# Mutations at the interface of a minibinder with uridylate kinase

## The starting design

The starting design was a 75-residue, three-helix minibinder modelled against uridylate kinase from Agaricomycetes. All structures and outcomes below came from computer prediction, and no binding was measured.

Target sequence: MGLIEKAKDALHLNKDKKTGDEPLSPTVTPTPAFDSNKVMVIYVLGGPGAGKGTQCARMVEDFGFAHLSAGDLLREEQNREGSTYGALISEHIRNGTIVPMEVTVKLLENAMRSQLEQPHPSAAWENGHGRFLVDGFPRKMNQAIKFDETVVMSSFVLFFDTTEEVMLKRLLERGKTSGREDDNEESIKKRFRTFVETSMPVVDKYRAEGKVIVIDSTRPVEVVHADVRKVLIEEFAKRGLPEK

Starting binder sequence: MSEKERFLRFLRRFLENNKKRKRSSKSKRGFLSDDEREVLLQFKSIVEDMEDPEKVNEYIKFIYDFIYDIQLDNQ

Folding the sequences together gives this model.
């Protein structure tokens, strides 16, 4: 049995071996892997060009978060020698098919476990406590539900909001090498609008629960950083958590 | 083979395989929109013209981020 098949077996994704006519029993949700009273997760959401990465790096420095990027985890696992999940990811990416979300959720859980098992100098990590920025995930409600039920209930969403115009400017600046920016502009605008449409049901669901904090990311990096600091200091105080 | 050449080979194959995928409005199984594919073709052209290895590596990471955003949006 090859690595890809082993990965599918571990995630219960091999439907070739399941009878398709059996009714599914109501799902019994297992206890999440981590205690939400000790392990804090912030979902960091925002489209391409929103500056999430810069702000996440500053939150790590300022407050002792561990930063987990869903895209980085997939890419790193794809490149890990001997990884069964890596072989599965590589097959999907190479063939232009979608990696199952169960892989993404498991990679997040494994990365969190690894961080909780490492020594940390911060008071935020004492006695089984930990704090995480989960960047670029969830993008859809099924992902959010799977993570909240099987890994840990998220604490809140930090949404880095921007405008189509600002995102376009930032993406075109990153792509600038020739006189071809105007040929690509309408495609980039459509990509931004598609991203907003895909992510908004997730944001709206958590907003209805009072779990969304919006950061205006159209402003300079230092202004955005100051607002992020203010929001997080207030949230830690509400929760009785150390700043760092 | 340089990291740039390795990446461009990967990206070319990725785009070819997505071009050949059957698309269905009812299936969210792993295919690029025409606009997304066009954007990636422009990114490919930009990388092909880049000479600074540090900028190339940074831009390659940006393109992977874009690809994985599409993956995550479609899971």
């Amino acid at each position: 049995m090859g690595l890809i098949e082993k990965a599918k077996d571990a995630l219960h994704l091999n439907k070739d071996k399941k009878t398709g006519d059996e009714p599914l029993s109501p799902t019994v949700t297992p206890t999440p892997a981590f205690d939400s009273n000790k392990v804090m997760v912030i979902y960091v959401l925002g489209g391409p060009g929103a500056g999430k990465g810069t702000q996440c790096a500053r939150m790590v420095e300022d407050f002792g978060f561990a930063h987990l990027s869903a895209g980085d985890l997939l890419r790193e696992e794809q490149n890990r020698e001997g990884s069964t999940y890596g072989a599965l990811i590589s097959e999907h990416i190479r063939n232009g098919t979608i990696v199952p979300m169960e892989v993404t959720v498991k990679l997040l859980e494994n990365a969190m476990r690894s961080q909780l098992e490492q020594p940390h100098p911060s008071a935020a990590w004492e006695n089984g406590h930990g704090r995480f920025l989960v960047d670029g995930f969830p993008r859809k409600m099924n992902q959010a539900i799977k993570f909240d039920e099987t890994v840990v209930m998220s604490s809140f969403v930090l949404f880095f909001d921007t405008t189509e115009e600002v995102m376009l400017k930032r993406l075109l600046e990153r792509g600038k090498t020739s006189g071809r920016e105007d040929d690509n502009e309408e495609s980039i605008k459509k990509r931004f609008r598609t991203f907003v449409e895909t992510s908004m049901p997730v944001v709206d669901k958590y907003r209805a629960e009072g779990k969304v904090i919006v950061i205006d990311s159209t402003r300079p990096v230092e202004v955005v950083h100051a607002d992020v600091r203010k929001v997080l200091i207030e949230e830690f105080a509400k929760r009785g958590l150390p700043e760092k | 083979m340089s990291e740039k050449e390795r990446f461009l080979r990967f990206l070319r194959r990725f785009l070819e395989n997505n071009k050949k995928r059957k698309r269905s409005s009812k299936s969210k199984r792993g295919f690029l929109s025409d606009d997304e594919r066009e954007v990636l073709l422009q990114f490919k052209s930009i990388v092909e013209d880049m000479e600074d290895p540090e900028k190339v590596n940074e831009y390659i990471k940006f393109i992977y981020d874009f690809i994985y955003d599409i993956q995550l949006d479609n899971q």

Binder helix 3 made most of the contacts. Its Y68, Q71 and L72 lay against a largely hydrophobic patch that included target L74, I93 and V99, while binder D69 and D73 formed salt bridges with target R139. Helix 1 and the following loop met target I93, R94 and T97, and helix 2 reached target S187 and K190.

Each step introduced several mutations into the baseline, the best design up to that point.

## The polar face of helix 3 and the side of helix 2

In step 1, the variant with I46->L, D69->E and Q71->A was predicted to bind much less strongly than the baseline. It could not be placed reliably on the target. Binder D69 had paired with target R139, and binder Q71 had hydrogen-bonded to the backbone of target T97 and V99, whereas I46 had no lasting contact. Glutamate keeps the charge but reaches further, and alanine cannot make those side-chain bonds, so either helix 3 mutation may have contributed.

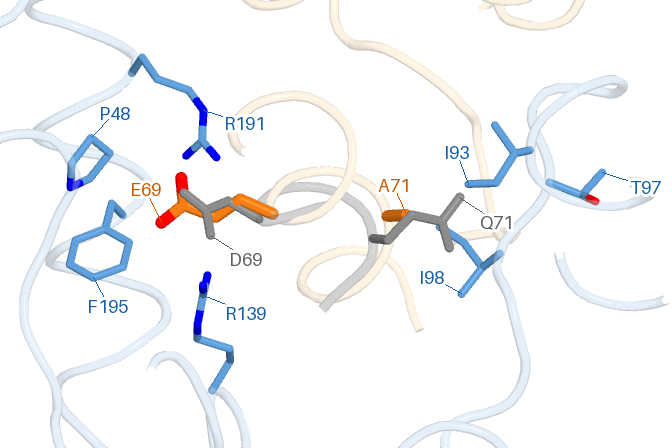
D69->E and Q71->A overlaid on the baseline pose near target I93, T97 and R139, with old side chains gray, new ones orange and target residues blue. Only one of the repeated predictions is pictured each time, with dashes for its possible hydrogen bonds; the discussion ignores those that don't recur across predictions.

In step 2, R13->N, E36->S and V39->M together were computed to be strongly unfavorable for binding, leaving no dependable pose. Binder V39 had rested on target S187, E36 had only grazed target R191, and R13 had no regular partner. These sparse contacts did not explain so large an effect.

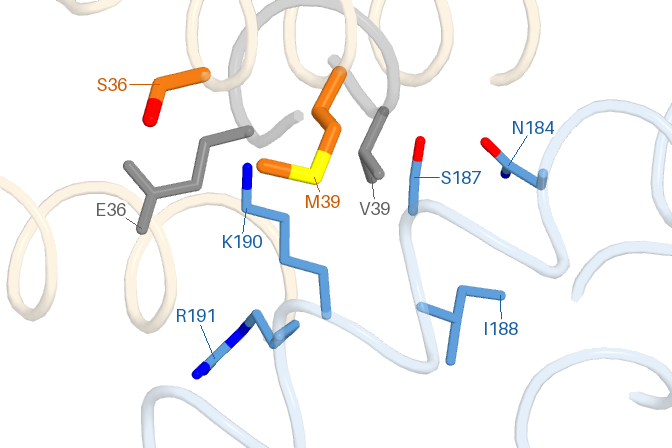
V39->M and E36->S near target S187, K190 and R191.

In step 3, the modelled interface after G30->N, E36->Q and V39->L was plausibly far less stable, and the binder's position was again uncertain. Binder G30 had lain at the edge of target G96. Like step 2, this variant removed the acid near target R191 and enlarged the residue facing target S187. Lost attraction or crowding was possible, but neither was tested alone.

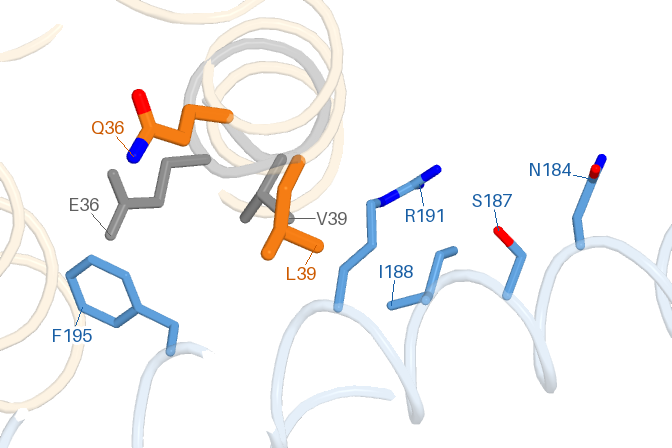
V39->L and E36->Q near target N184, S187 and R191.

## The first loop and the flanking helices

In step 4, predicted binding after F14->A, F31->I, I46->K and F62->L was greatly improved, and the variant became the baseline. Binder F14 and F31 had only skimmed the target. Now A14 sat against target R94, and I31 lay on target T97 and I98 with a backbone hydrogen bond to target G96. Binder K46 reached target R180, while L62 gave up the contact with target L171. Binder I67 and Y68 also gained contacts with target I93 and I89, respectively, although helix 2 lost packing on target S187 and K190. Removing bulky rings may have let the binder settle closer to the hydrophobic patch.

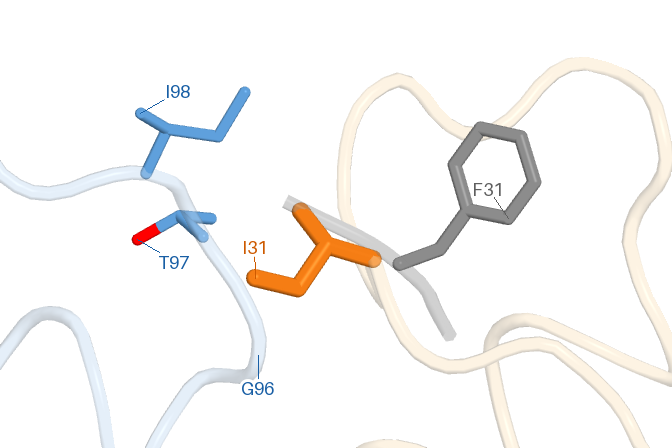
F31->I beside target G96, T97 and I98.

Step 5 introduced Q42->Y, K46->H and Y59->Q, and the predicted outcome was a decline in binding. Binder Q42 had hydrogen-bonded to target D183, whereas tyrosine merely brushed target N184. The shorter H46 lost the contact with target R180, and position 59 had no lasting partner in either form. This charged stretch of the target appeared to suit long, flexible polar side chains better than rings.

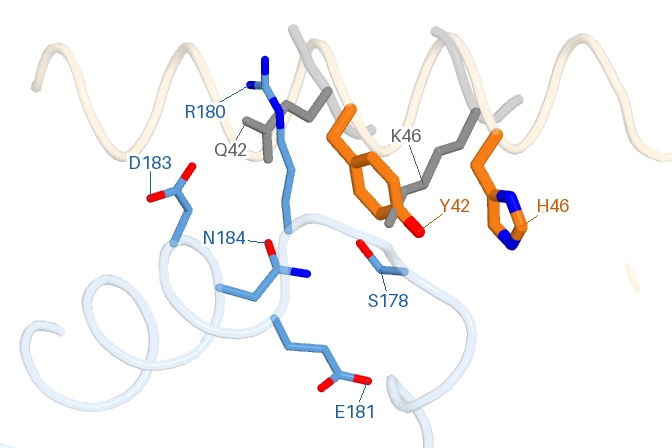
Q42->Y and K46->H near target R180, D183 and N184.

In step 6, the variant with D35->I and Y64->Q appeared in the model to bind more strongly, and both mutations were carried forward. Binder I35 traded a salt bridge with target K190 for packing against target E186 and S187. Binder Q64 stayed on target R75 and added a hydrogen bond to target N79, a natural pairing of two amides. Binder A14 and S33 also picked up target I93 and K190, respectively. Either mutation could have supplied the gain.

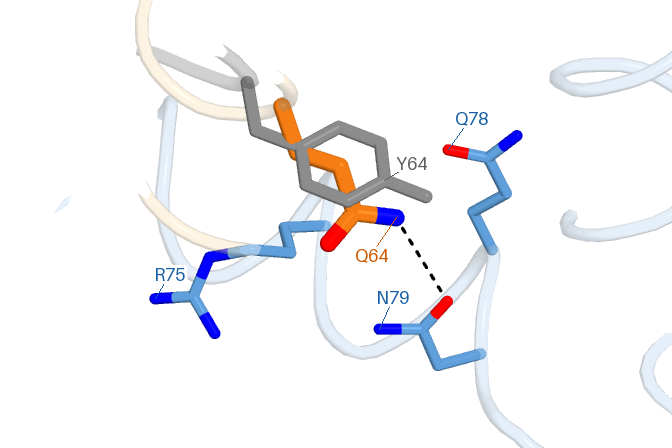
Y64->Q beside target R75, Q78 and N79.

## Helices 1 and 3 around the hydrophobic patch

In step 7, A14->Y, Y59->F and I67->S were predicted to be highly unfavorable, and no reliable arrangement emerged. Binder A14 and I67 had both rested on target I93, while Y59 had just reached target G179. A large ring at 14 and a small polar group at 67 may each have spoiled the fit around that isoleucine.

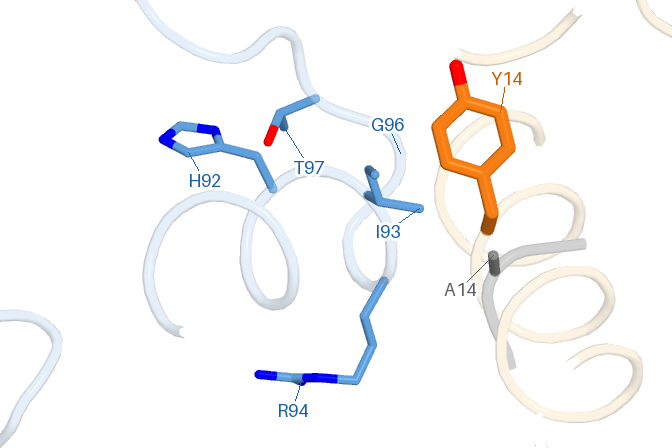
A14->Y near target I93, R94 and G96.

In step 8, the computed interface after A14->Y and D65->L was much less stable. The binder adopted a different pose, in which Y14 no longer held target I93 or R94. Binder D65 had formed a salt bridge with target R75, despite lying near the acidic target D72. Leucine instead lodged among target A70, G71, G136, R139 and F195. These new hydrophobic contacts evidently did not make up for the original arrangement.

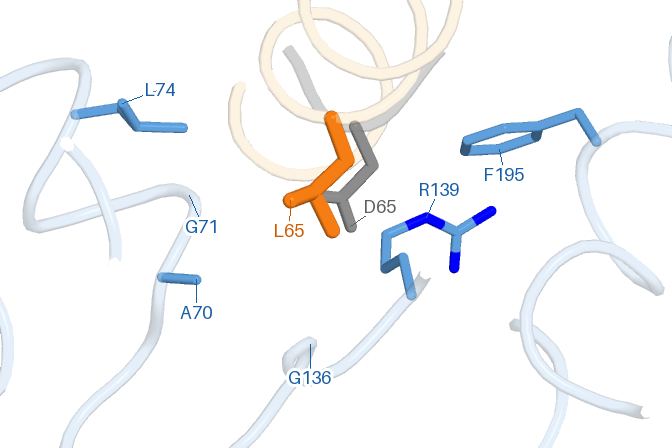
D65->L near target A70, G71, R139 and F195, with the old binder overlaid on the variant's pose.

## The rim and the target's arginines

In step 9, modelled binding after N17->D and D73->W was sharply reduced, with no well-defined pose. Binder N17 had hydrogen-bonded to the backbone of target R94, and binder D73 had paired with target R139 beside target T194. Aspartate lacks the donor group of asparagine, and tryptophan may have been too bulky for the polar site at 73.

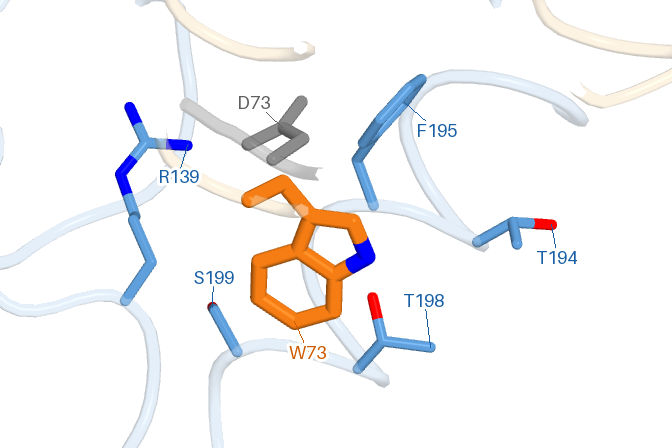
D73->W near target R139, T194 and F195.

Step 10 introduced S33->P and Q64->N, with essentially no change in predicted binding, and the baseline was retained. Binder P33 left target K190, and the shorter N64 reached neither target R75 nor N79. The pose shifted, so that binder F10 and A14 lost some packing while N17 and N18 gained hydrogen bonds around target N95 and G96. The gains may have offset the losses.

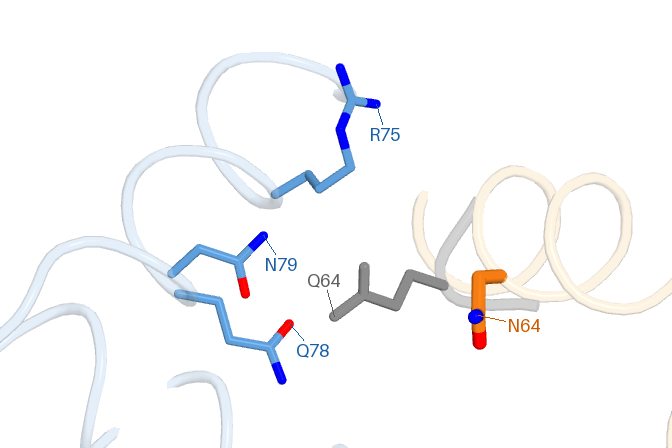
Q64->N near target R75 and N79.

In step 11, the variant with Y59->D and D73->Q was expected to bind far more weakly than the baseline. Binder Q73 still touched target T194 but made no bond to target R139, and D59 lost the faint contact with target G179. Binder D69 also lost its backbone hydrogen bond to target R139, and binder Q64 its bond to target N79. A looser hold on R139 was one plausible cause.

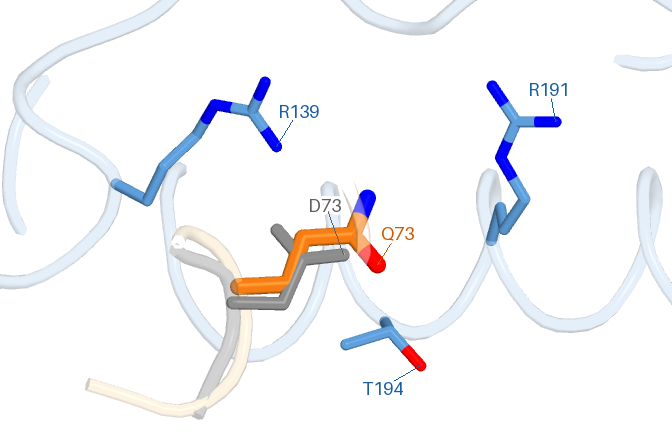
D73->Q near target R139, R191 and T194.

In step 12, K61->N, D69->G and Q71->E were computed to be very unfavorable, and the binder had no trustworthy placement. Removing binder K61 should have eased repulsion from target R75. However, glycine removed the acid that paired with target R139 and R191, and it tends to weaken helices. Glutamate at 71 brought a charge to a site bordered by target I93 and V99. As in step 1, the effects at 69 and 71 could not be separated.

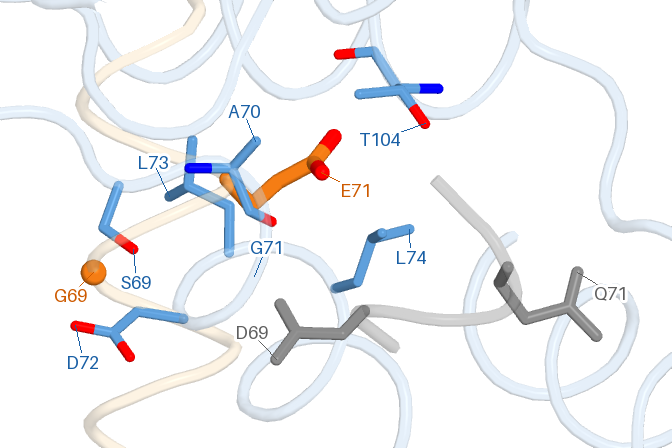
Q71->E and D69->G overlaid on the baseline pose near target A70, G71, L74 and T104.

## Position 68 and the binder loop

In step 13, the predicted interface after A14->Y, I35->Y, K46->Y and Y68->F was less stable. Binder F68 kept its packing but, lacking a hydroxyl, lost the hydrogen bond to target Q78. Binder Y35 lay on target S187 and K190, and Y46 met target E181. Binder Y14 retained target I93 but lost R94, and its neighbors F10 and N17 also shed contacts. Tyrosine at 14 had now appeared in three poorer variants, suggesting that it fitted badly, although it was never tested alone.

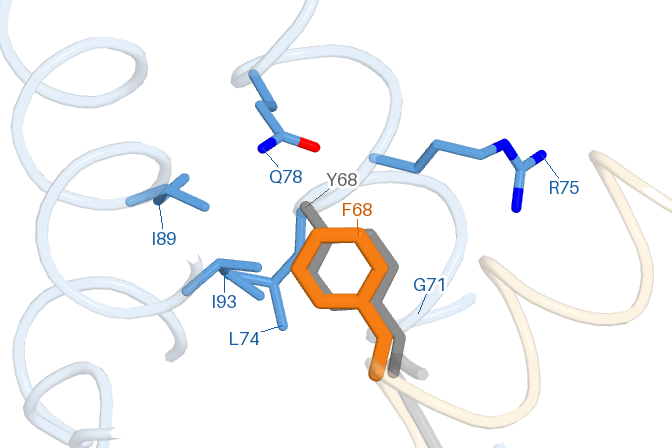
Y68->F among target L74, R75, Q78, I89 and I93.

In step 14, computed binding after R29->P, G30->L and Y68->I was improved, making this variant the baseline. Binder positions 29 and 30 had lacked lasting contacts. Now P29 lay lightly along target G96 to I98, and L30 packed against target T97 and I98 while bonding backbone to backbone with target G96. Binder S27 and K28 joined in, the latter through a backbone bond to target I98, as binder R21 withdrew. Binder I68 touched target G71, L74 and R75 but gave up Q78, I89 and I93. The gain therefore plausibly came from the loop, which proline and the loss of glycine may have stiffened.

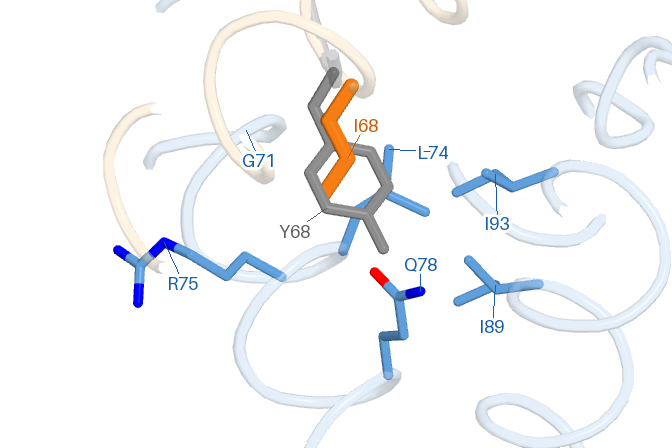
Y68->I near target G71, L74, R75 and I93.

Step 15 introduced N17->D, I67->M and N74->L, and predicted binding stayed about level, so none was kept. Binder M67 and L74 preserved the contacts with target I93 and I98, respectively. Binder D17 lost target R94 and N95, but binder R13 and R21 formed hydrogen bonds to that asparagine. Binder Q75 lost its bond to target Q143. The tolerance of N17->D here pointed toward D73->W as the problem in step 9, although the baselines differed.

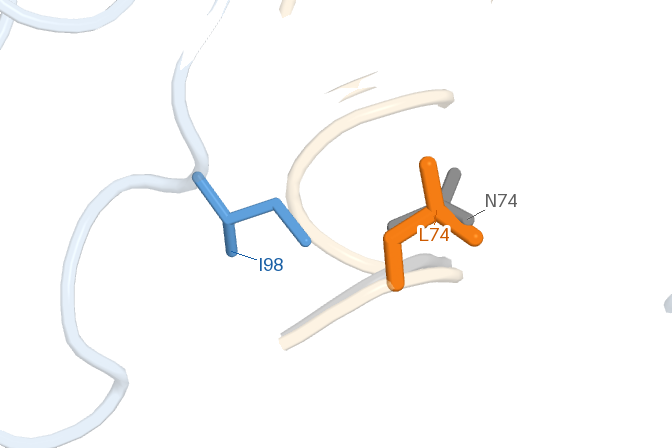
N74->L beside target I98.

## The charged sites and the face of helix 1

In step 16, the variant with N18->T, F43->R and D73->N was predicted to bind more strongly, and it replaced the baseline. Binder R43 kept the packing on target D182 and added a salt bridge, suiting that acidic surface. Binder N73 replaced the salt bridge to target R139 with a hydrogen bond and stayed on target T194. Binder position 18 remained marginal to target G96, and binder E36 lost its salt bridge with target K190. Compared with glutamine and tryptophan, asparagine suggested that a short polar side chain mattered more at 73 than charge.

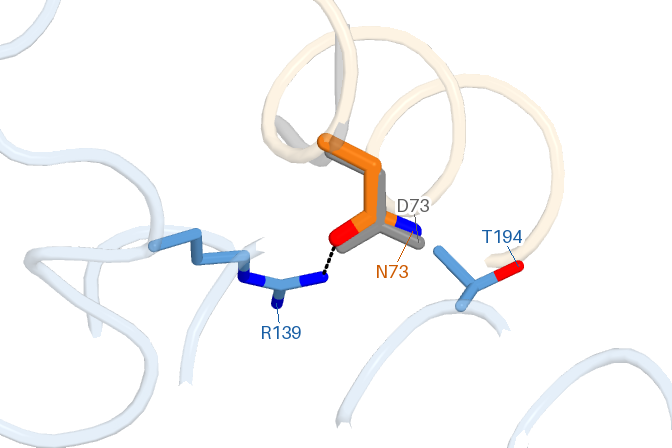
D73->N beside target R139 and T194.

In step 17, P29->I, S33->W, V39->R and L62->N were strongly unfavorable for modelled binding. Binder I29 packed on target I98, while W33 and N62 made only glancing contacts. Binder R39 hydrogen-bonded to target S187 in place of valine's packing on target D182. Binder A14, N17 and S27 lost contacts with target I93, N95 and T97, respectively, suggesting that the fit of helix 1 and the loop had been disturbed.

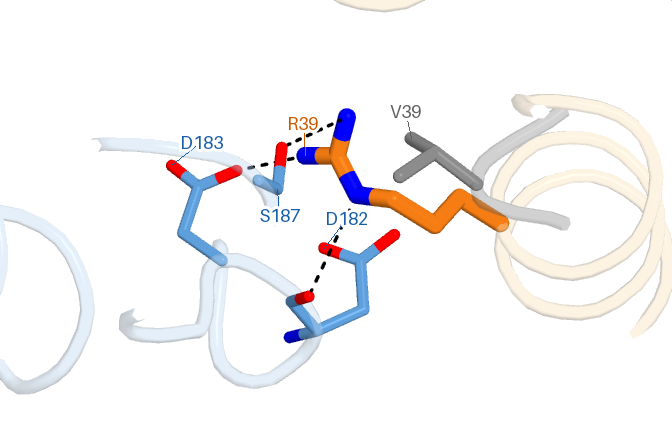
V39->R near target D182, D183 and S187.

In step 18, the predicted interface after F10->W, A14->L, S27->G and Q71->V was about as stable as before, and the baseline stood. Binder W10 added hydrogen bonds to target S90 and reached target Q78. Binder L14 kept target I93 but not R94, and G27 loosened from target T97. Binder V71 still packed on target I93 and V99 without glutamine's hydrogen bonds, and binder K46 lost its salt bridge with target E181. Q71 was thus replaceable in this setting, perhaps because other contacts compensated.

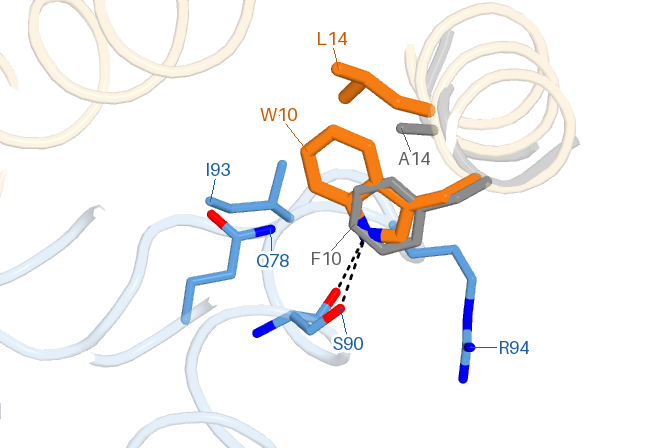
F10->W and A14->L near target Q78, S90, I93 and R94.

## The resulting interface

The best design was that of step 16, which accumulated the mutations of steps 4, 6, 14 and 16. It was predicted to bind far better than the starting design, with a well-defined interface.

Final binder sequence: MSEKERFLRFLRRALENTKKRKRSSKSKPLILSDIEREVLLQRKSKVEDMEDPEKVNEYIKLIQDFIIDIQLNNQ

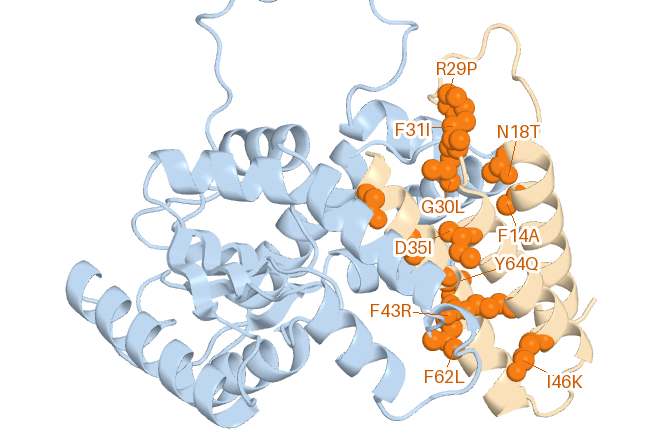
The final complex, with the target pale blue, the binder pale orange and side chains that differ from the start as orange spheres.

Because mutations came in groups, preferences at single positions remained inferences. The predictions favored a core in which binder I67, I68, Q71 and L72 covered target L74, I93 and V99, with Q75 hydrogen-bonding to target T104 and Q143. Beside it, they favored a loop with P29 and L30, bonded through its backbone to target G96 and I98, and a helix 1 with an aromatic residue at 10 and alanine or leucine at 14.

Around this core, the predictions favored short polar groups facing target R139, namely aspartate at binder position 69 and asparagine or aspartate at 73. Binder D65 and Q64 suited target R75 and N79, basic side chains at binder 43 and 46 suited target D182 and E181, and binder I35 suited the helix around target S187. The predictions argued against aromatic rings at binder position 14, side chains larger than valine at 39, longer or bulkier ones at 73, and replacing D69 and Q71 together.